Binding a helical protein that offers no deep pocket is a problem of matching surfaces. The helices of this target display valine, isoleucine, leucine, alanine and phenylalanine side chains, with glutamates scattered among them. A binder has to cover the greasy part without leaving polar groups stranded, and it has to find suitable partners for the acids. The target was the small subunit of exodeoxyribonuclease 7 from Cyanophyceae, part of an enzyme that degrades single-stranded DNA. The binder was a helical miniprotein of 91 residues.

Target sequence: MSDSTRTSRRKSASVPNQEAWNYEVTVAKVEAIVNKIESGEMELASVFDEFNAAIEYLRQCENFLAQKRQQMNLVIHTLAEETESF

Starting binder sequence: SAKIKSKIEQIKELGKTFKSLLKVPDSKELEELVEEIEESLKELEKSLEEEEEEEEEEENEEIRRQIQYIKKLAIKLAKKVLKFKLKSINQ

Predicted complex (target, then binder):
């Protein structure tokens, strides 16, 4: 009766497993893939598939870190007071 | 058979993928692994072409051993590359 409205549009849409991307979760997924590959009994095609999946996760992590480095550089620019342009 | 040709095609794509992904690390150990995988893929490809006459791939122990060897090398390479990249992003 009353709780049907809770799941209408506000909550159920925002809570699924596919929420916003998360760095630590993605690293954990890569680590799980490494462990799975190390376990040894995978078919060759499966090793290939898992490797490619892990590489994609790592690209996402690298992009995230690059973005955070850019944000940090903006904070530090006042320290360097850099005005050199080319 | 078509099944064997599909496996050859998958193995060729695996080799290309590993080669393209190893551009970044200038590691002699990784380069040697890539070269050994490429050589092993070439040997498997030759063996599969010779056995395509009428044998199923699972009956041929030599082909099975070659696949297992390539799998072992691929696992080793994947592990080293992924652990290297994980270390570089985790610091």
């Amino acid at each position: 009766m009353s709780d049907s409205t809770r799941t209408s549009r506000r909550k159920s849409a925002s809570v699924p497993n596919q929420e916003a991307w998360n760095y630590e979760v993605t690293v954990a997924k890569v680590e799980a893939i490494v462990n799975k590959i190390e376990s040894g009994e995978m078919e060759l095609a499966s090793v290939f598939d898992e490797f490619n999946a892990a590489i994609e996760y790592l690209r996402q992590c690298e992009n995230f870190l690059a973005q955070k480095r850019q944000q940090m550089n903006l904070v530090i620019h006042t320290l360097a007071e850099e005005t050199e342009s080319f | 058979s078509a099944k064997i040709k599909s496996k050859i095609e998958q193995i060729k794509e695996l080799g290309k993928t590993f080669k393209s992904l190893l551009k970044v690390p200038d590691s002699k150990e990784l380069e040697e692994l890539v070269e050994e995988i490429e050589e092993s893929l070439k040997e498997l490809e030759k063996s599969l072409e010779e056995e395509e006459e009428e044998e199923e791939e699972e009956e041929n122990e030599e082909i099975r051993r070659q696949i297992q060897y390539i799998k072992k090398l691929a696992i080793k390479l994947a592990k080293k590359v992924l652990k290297f990249k994980l270390k570089s992003i985790n610091q």

Structures and outcomes alike were computed, not measured: the effect of each sequence change was inferred from how a structure prediction model rated the interface. The model could not place the starting binder on the target with any confidence, so at first there were no dependable contacts to reason from. Each variant was compared with the parent sequence, meaning the best design up to that point.

Here's what glutamine 10 to alanine did to this binder: it kept predicted affinity about unchanged, and the parent sequence stayed as it was. Residue 10 lies on the binder's first helix. The substitution exchanged a polar side chain for a small nonpolar one, but neither version was placed reliably, so no contact could explain the result.

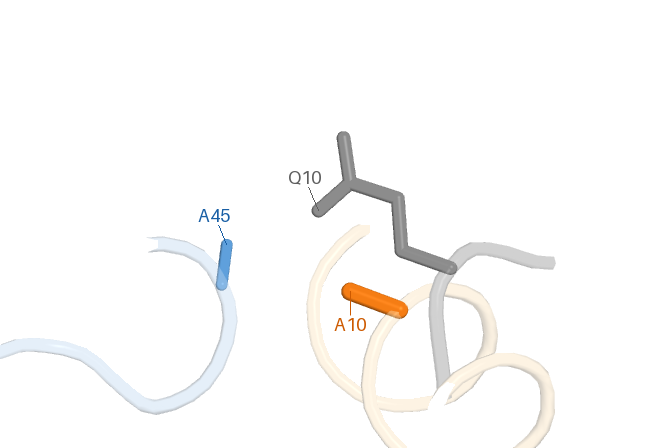
Close-up of glutamine 10 to alanine, with the old side chain in gray, the new one in orange and the target's Ala45 in blue. Only one of the repeated predictions is pictured each time, with dashes for its possible hydrogen bonds; the text counts only contacts that most of the models share.

The next variant combined leucine 14 to methionine and threonine 17 to isoleucine, both on helix 1, with leucine 82 to valine on helix 3. With these adopted, the target was predicted to be held about equally tightly, and the parent sequence was kept. All three substitutions left nonpolar side chains in place, but without a trustworthy pose their separate effects could not be read.

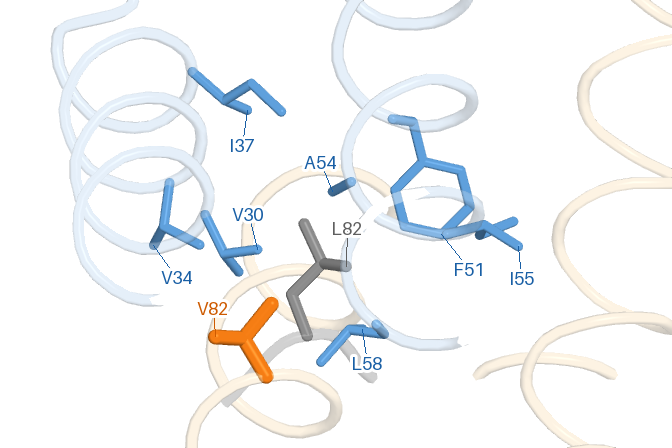
Close-up of leucine 82 to valine, with the target's Val30, Val34, Ile37, Phe51, Ala54, Ile55 and Leu58 drawn.

The predicted grip of the leucine 21 to lysine variant on the target neither tightened nor loosened appreciably, so the substitution was not carried forward. This helix 1 change put a positive charge where there had been a greasy side chain. That would normally matter at a buried position, but the model gave no reliable placement before or after, so the test said little about residue 21.

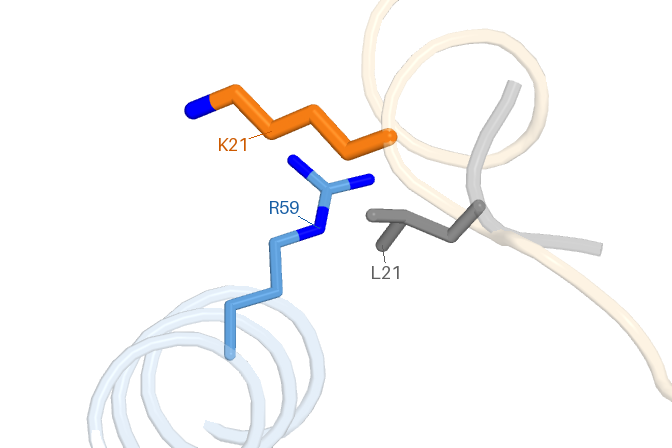
Close-up of leucine 21 to lysine, the old binder laid onto the new pose, with the target's Arg59 drawn.

Note on threonine 17 to valine, also on helix 1: predicted binding stayed put, and the parent sequence was retained. Valine is close to threonine in size but lacks its hydroxyl group. With neither side chain confidently located, the contacts gave no explanation.

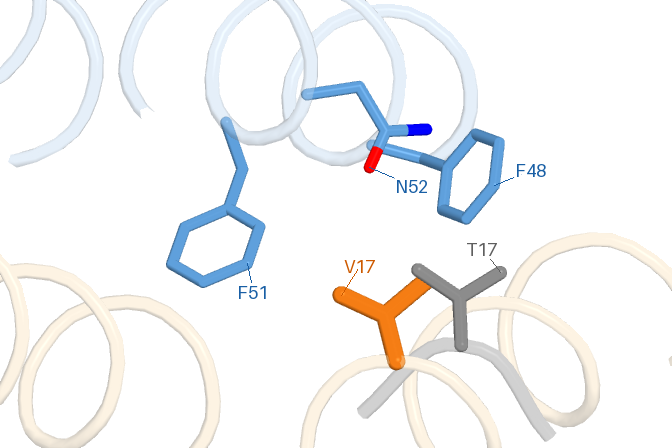
Close-up of threonine 17 to valine, with the target's Phe48, Phe51 and Asn52 drawn.

Given asparagine 90 to aspartate, the model expected binding that was essentially unaltered, and the parent sequence stood. Residue 90 is near the end of helix 3, and the substitution added a negative charge there. Again, no dependable contact existed on either side of the comparison.

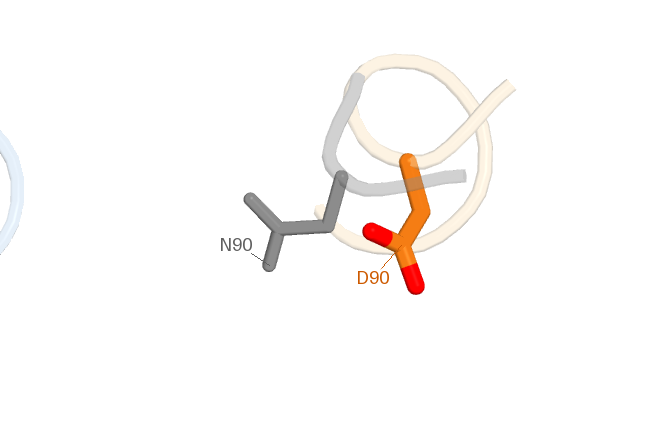
Close-up of asparagine 90 to aspartate, the old binder laid onto the new pose, with no target residue close enough to be drawn.

Once glutamate 13 was changed to leucine on helix 1, the binder was predicted to grip the target about as tightly as the parent sequence did, so the change was left out. The new leucine made no lasting contact with the target. A greasy side chain can contribute little directly if it has nothing to cover.

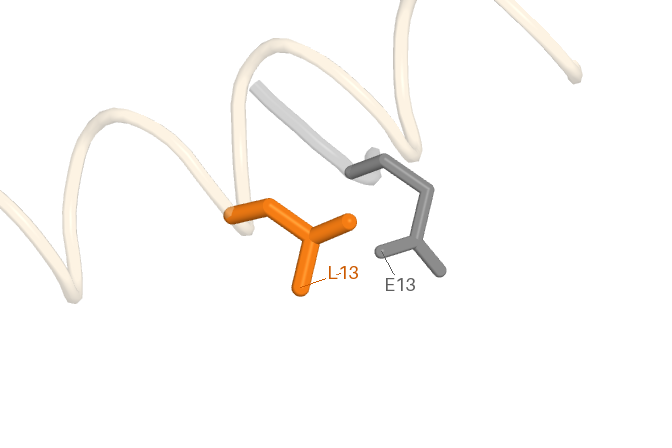
Close-up of glutamate 13 to leucine, with no target residue close enough to be drawn.

Here's what lysine 79 to serine did to this binder: it raised predicted affinity by a large margin, and the variant became the new parent sequence. Residue 79 is on helix 3. The lysine had no reliable placement, whereas the serine hydrogen-bonded to the target's Glu38 and lay against it. A short polar side chain may suit close contact with this acid, though a lysine could in principle also pair with a glutamate, so charge alone does not account for the gain.

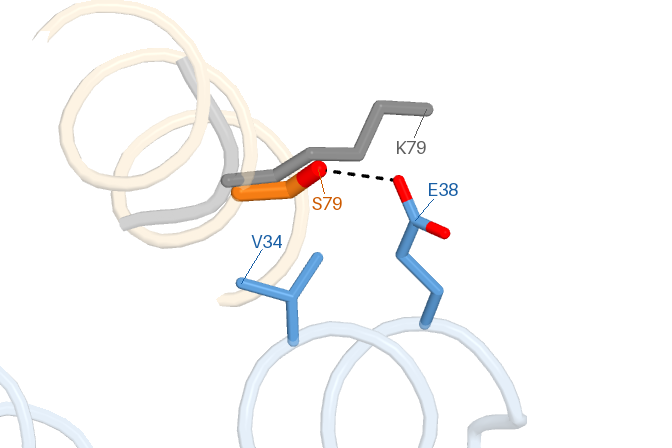
Close-up of lysine 79 to serine, with the target's Val34 and Glu38 drawn.

With phenylalanine 18 changed to tyrosine, the target was predicted to be held about equally tightly, and the parent sequence did not change. On helix 1, phenylalanine 18 had rested against the target's Phe51, and tyrosine did the same. Both side chains are aromatic, which probably explains why so little changed.

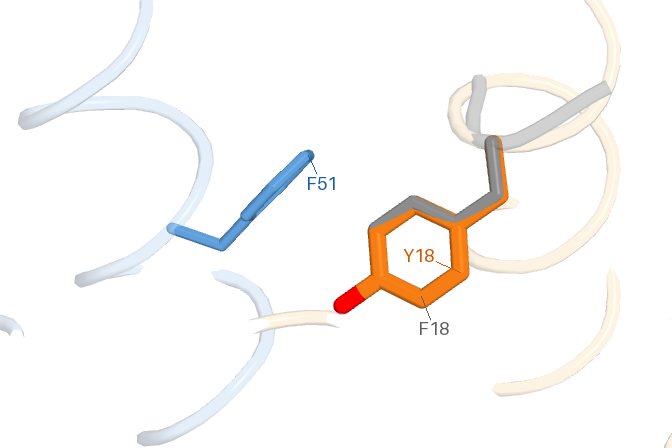
Close-up of phenylalanine 18 to tyrosine, with the target's Phe51 drawn.

The predicted grip of the alanine 78 to proline variant on the target loosened, and the substitution was dropped. Alanine 78, on helix 3, had touched the target's Ile37 and Phe51; proline touched Val47 and Phe51 instead. Elsewhere the binder lost Lys71's hydrogen bond to the backbone of Met42, Ile75's contact with Ile37 and Ser79's hydrogen bond to Glu38. Proline fits poorly within a helix, so a disturbed helix 3 is a likely reason.

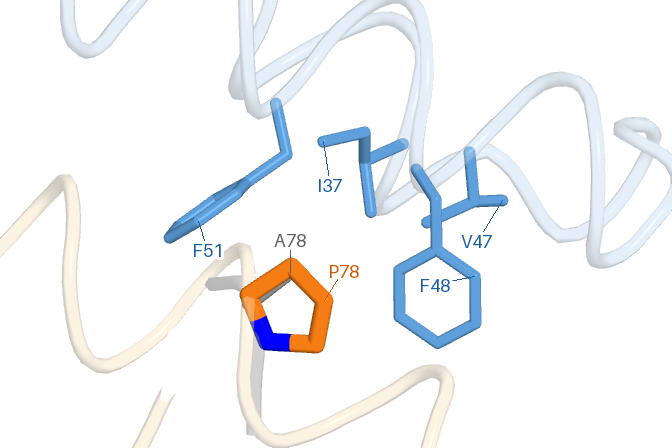
Close-up of alanine 78 to proline, with the target's Ile37, Val47, Phe48 and Phe51 drawn.

Note on isoleucine 70 to phenylalanine, serine 79 to asparagine and leucine 82 to phenylalanine, made together on helix 3: predicted binding went down sharply, and the parent sequence was kept. Before the change, Ile70 touched the target's Leu44, Ser79 bonded to Glu38, and Leu82 sat among Val34, Phe51, Ala54 and Ile55. Afterward none of the three was confidently placed. Added bulk may have been hard to accommodate, but the combination cannot show which substitution did the harm.

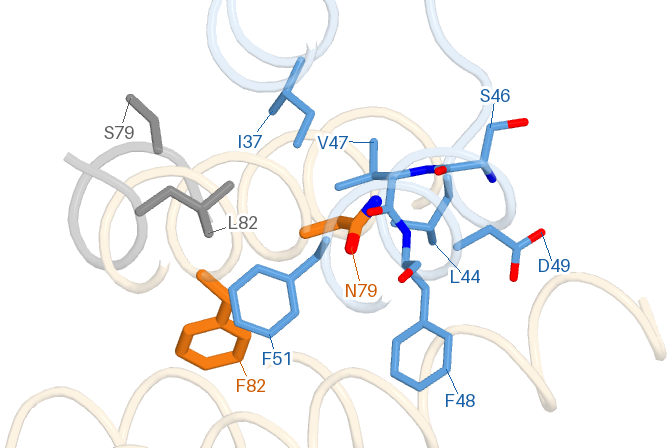
Close-up of leucine 82 to phenylalanine and serine 79 to asparagine, the variant laid onto the earlier design's pose, with the target's Ile37, Leu44, Ser46, Val47, Phe48, Asp49 and Phe51 drawn.

Given valine 81 to tryptophan, the model expected binding that was about unaltered, so the parent sequence carried on. Valine 81, on helix 3, had touched the target's Phe51. Tryptophan kept that contact and added Ile55, while neighboring Leu82 lost its own contact with Ile55. The larger side chain seems to have traded one greasy contact for another.

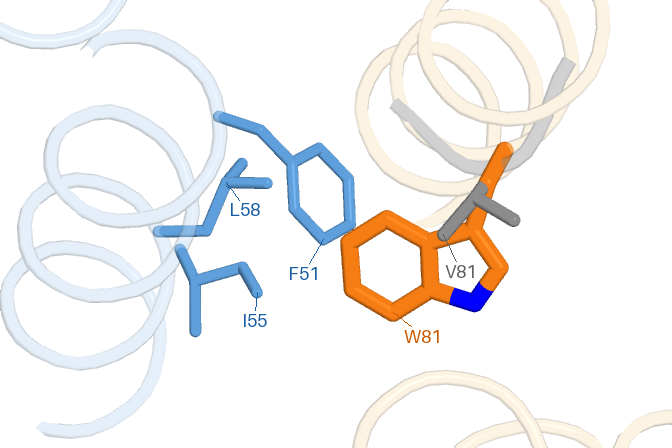
Close-up of valine 81 to tryptophan, with the target's Phe51, Ile55 and Leu58 drawn.

Once leucine 82 was changed to glutamine, the binder was predicted to grip the target far more loosely than the parent sequence did, and the change was rejected. Leucine 82 had been surrounded by Val34, Phe51, Ala54 and Ile55 of the target; the glutamine had no reliable placement. This substitution was made alone, so the loss belongs to it. The likely reason is that a polar side chain is a poor match for such greasy surroundings.

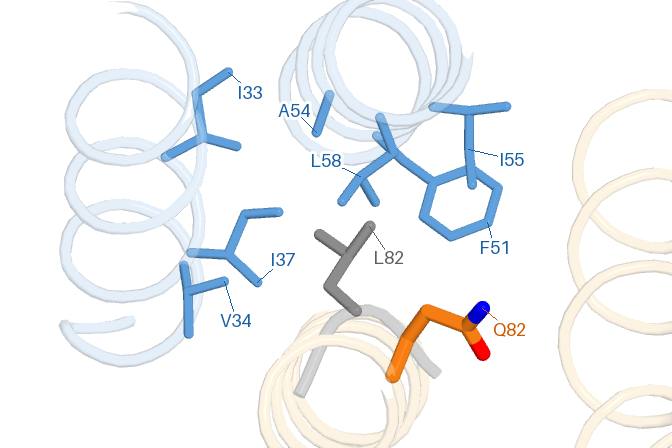
Close-up of leucine 82 to glutamine, the variant laid onto the earlier design's pose, with the target's Ile33, Val34, Ile37, Phe51, Ala54, Ile55 and Leu58 drawn.

Here's what phenylalanine 18 to asparagine, leucine 82 to phenylalanine and lysine 85 to glutamine did together: they lowered predicted affinity greatly, and the parent sequence remained. Phe18 had touched the target's Phe51, Leu82 had filled its greasy site, and Lys85 had touched Leu58 while forming a salt bridge with Glu62. All of these contacts lost their confident placement. Glutamine carries no charge to pair with Glu62, but that is only one possible contributor among three changes.

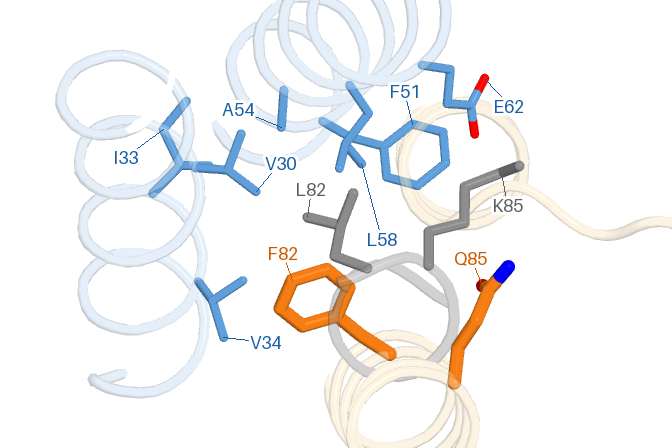
Close-up of leucine 82 to phenylalanine and lysine 85 to glutamine, the variant laid onto the earlier design's pose, with the target's Val30, Ile33, Val34, Phe51, Ala54, Leu58 and Glu62 drawn.

With glutamate 13 changed to methionine, the target was predicted to be held about equally tightly, and the parent sequence was not replaced. The glutamate had made no steady contact; the methionine only grazed the target's Phe48. Leu21 also gained a contact with Ile55. Such a slight touch at residue 13 is consistent with the flat result.

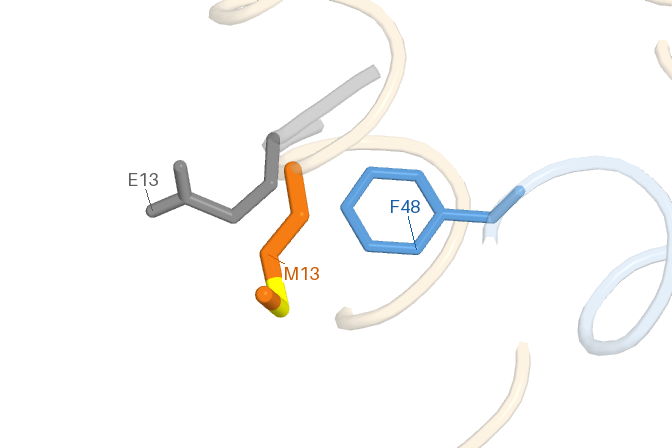
Close-up of glutamate 13 to methionine, with the target's Phe48 drawn.

The predicted grip of the leucine 14 to isoleucine variant on the target tightened, and this became the new parent sequence. On helix 1, leucine 14 had touched the target's Phe48 and Phe51; isoleucine kept only Phe48, while Leu21 gained Ile55. The side chain stayed greasy and the same size, so a difference in shape may have mattered, but the contacts do not settle it.

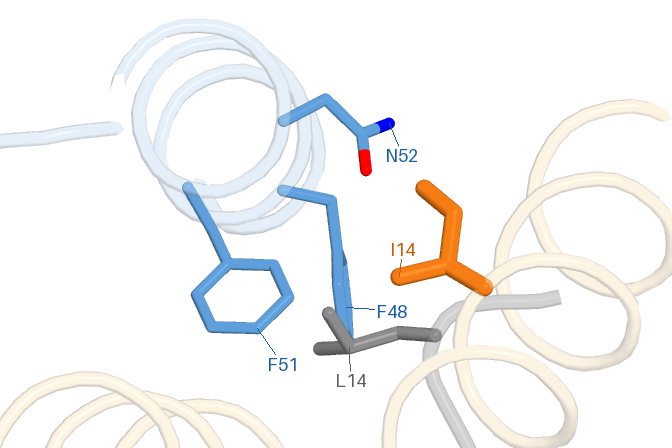
Close-up of leucine 14 to isoleucine, with the target's Phe48, Phe51 and Asn52 drawn.

Note on glutamine 10 to isoleucine and phenylalanine 18 to valine on helix 1, joined with alanine 78 to methionine on helix 3: predicted binding went up, and all three were carried forward. Residue 10 went from no steady contact to touching Leu44, Ala45 and Phe48 of the target. Residue 18 gave up Phe48 and kept only a faint touch on Phe51. Residue 78 exchanged Ile37 for Val47 and Phe48 while keeping Phe51. Glu13 gained Phe48, but Lys71 lost hydrogen bonds to the backbones of Gly40 and Met42, and Ile75 lost Ile37. Added greasy coverage from residues 10 and 78 may have outweighed those losses, though the shares cannot be separated.

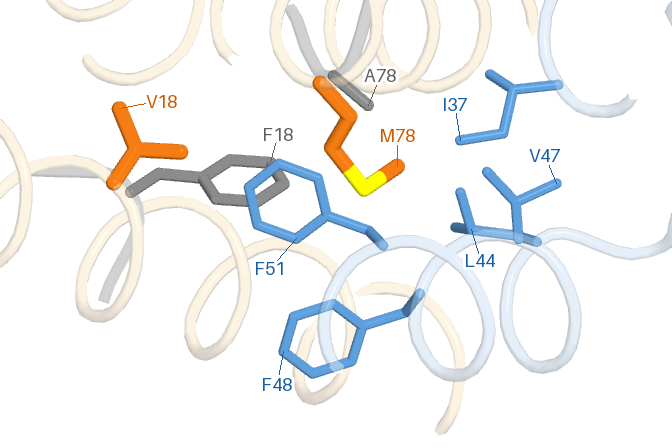
Close-up of alanine 78 to methionine and phenylalanine 18 to valine, with the target's Ile37, Leu44, Val47, Phe48 and Phe51 drawn.

Given lysine 7 to aspartate, the model expected improved binding, and the variant became the new parent sequence. Residue 7, on helix 1, went from a marginal touch on the target's Leu44 to a fuller contact, and Ile75 gained Val47. An acid beside a leucine is not an obvious match, so the contacts leave the reason for the gain open.

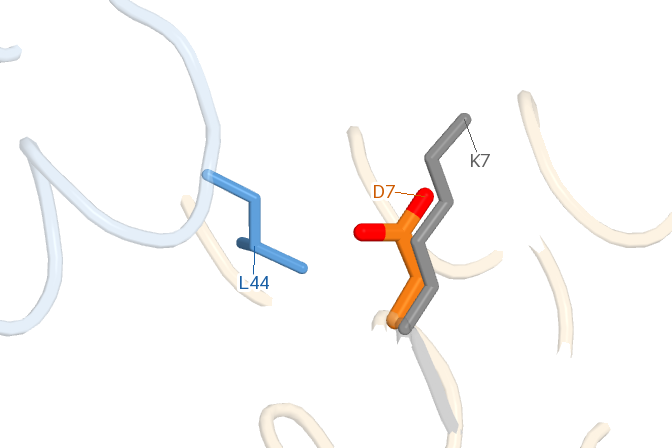
Close-up of lysine 7 to aspartate, with the target's Leu44 drawn.

Once leucine 82 was changed to isoleucine, the binder was predicted to grip the target about as tightly as the parent sequence did, so leucine was kept. Isoleucine held on to Val34, Phe51 and Ala54 but lost Ile55. Elsewhere, Lys3 gained a salt bridge with Glu43 and Ile89 a contact with Glu62, while Leu86 lost Glu31. Both residues are greasy and equal in size, which fits the small effect.

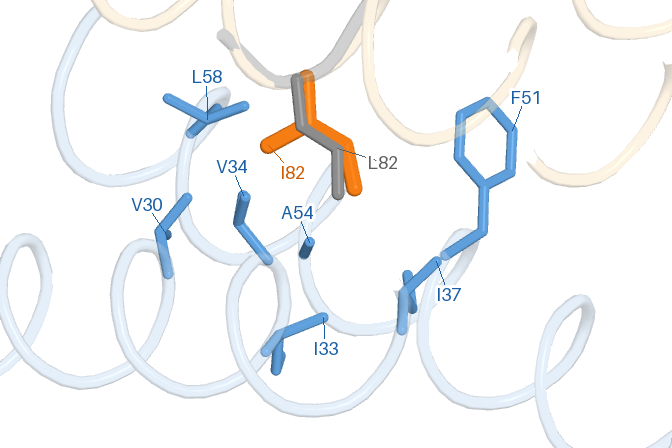
Close-up of leucine 82 to isoleucine, with the target's Val30, Ile33, Val34, Ile37, Phe51, Ala54 and Leu58 drawn.

The best design overall was therefore the variant that introduced aspartate 7, which also carried isoleucine 10, isoleucine 14, valine 18, methionine 78 and serine 79. Its predicted binding was far better than that of the starting sequence, and its pose was confident.

Final binder sequence: SAKIKSDIEIIKEIGKTVKSLLKVPDSKELEELVEEIEESLKELEKSLEEEEEEEEEEENEEIRRQIQYIKKLAIKLMSKVLKFKLKSINQ

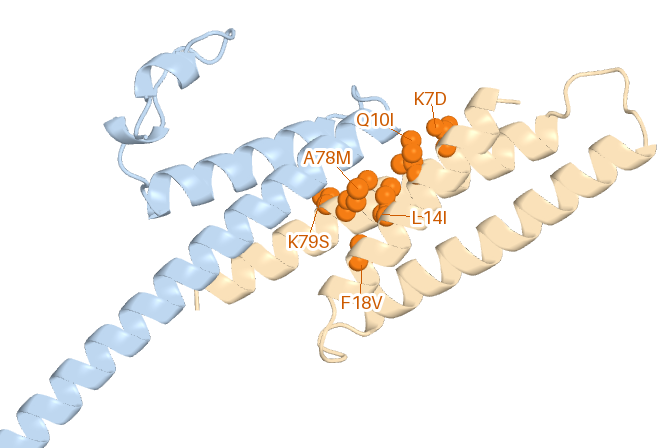
The whole final complex, with the target in pale blue, the binder in pale orange and the side chains that differ from the start shown as orange spheres.

What the predictions favored for this target was a greasy face built from two binder helices, with polar and charged groups placed at its acids. On helix 3, residue 82 was central: leucine and isoleucine served about equally well among Val34, Phe51 and Ala54, glutamine was strongly disfavored, and phenylalanine appeared only in combinations that failed. Residue 78 favored a helix-compatible side chain over proline, and methionine there came with a gain shared by two other changes. Residue 81 accepted valine or tryptophan against Phe51.

On helix 1, isoleucine was favored at residue 14, next to Phe48, and isoleucine at residue 10 belonged to the successful trio. Residue 18 tolerated phenylalanine or tyrosine, and valine within that trio. Residue 13 was indifferent to glutamate, leucine or methionine. Aspartate was favored over lysine at residue 7, for reasons still unclear.

For the acids, serine 79 suited Glu38, which lysine 83 also met through a salt bridge in the final model, and lysine 85 paired with Glu62. Losing that last charge remains a suspected weakness, not an isolated one. The clearest thing to avoid was a polar side chain at residue 82, followed by proline at residue 78. The early variants, judged without a dependable pose, are weak evidence about their positions.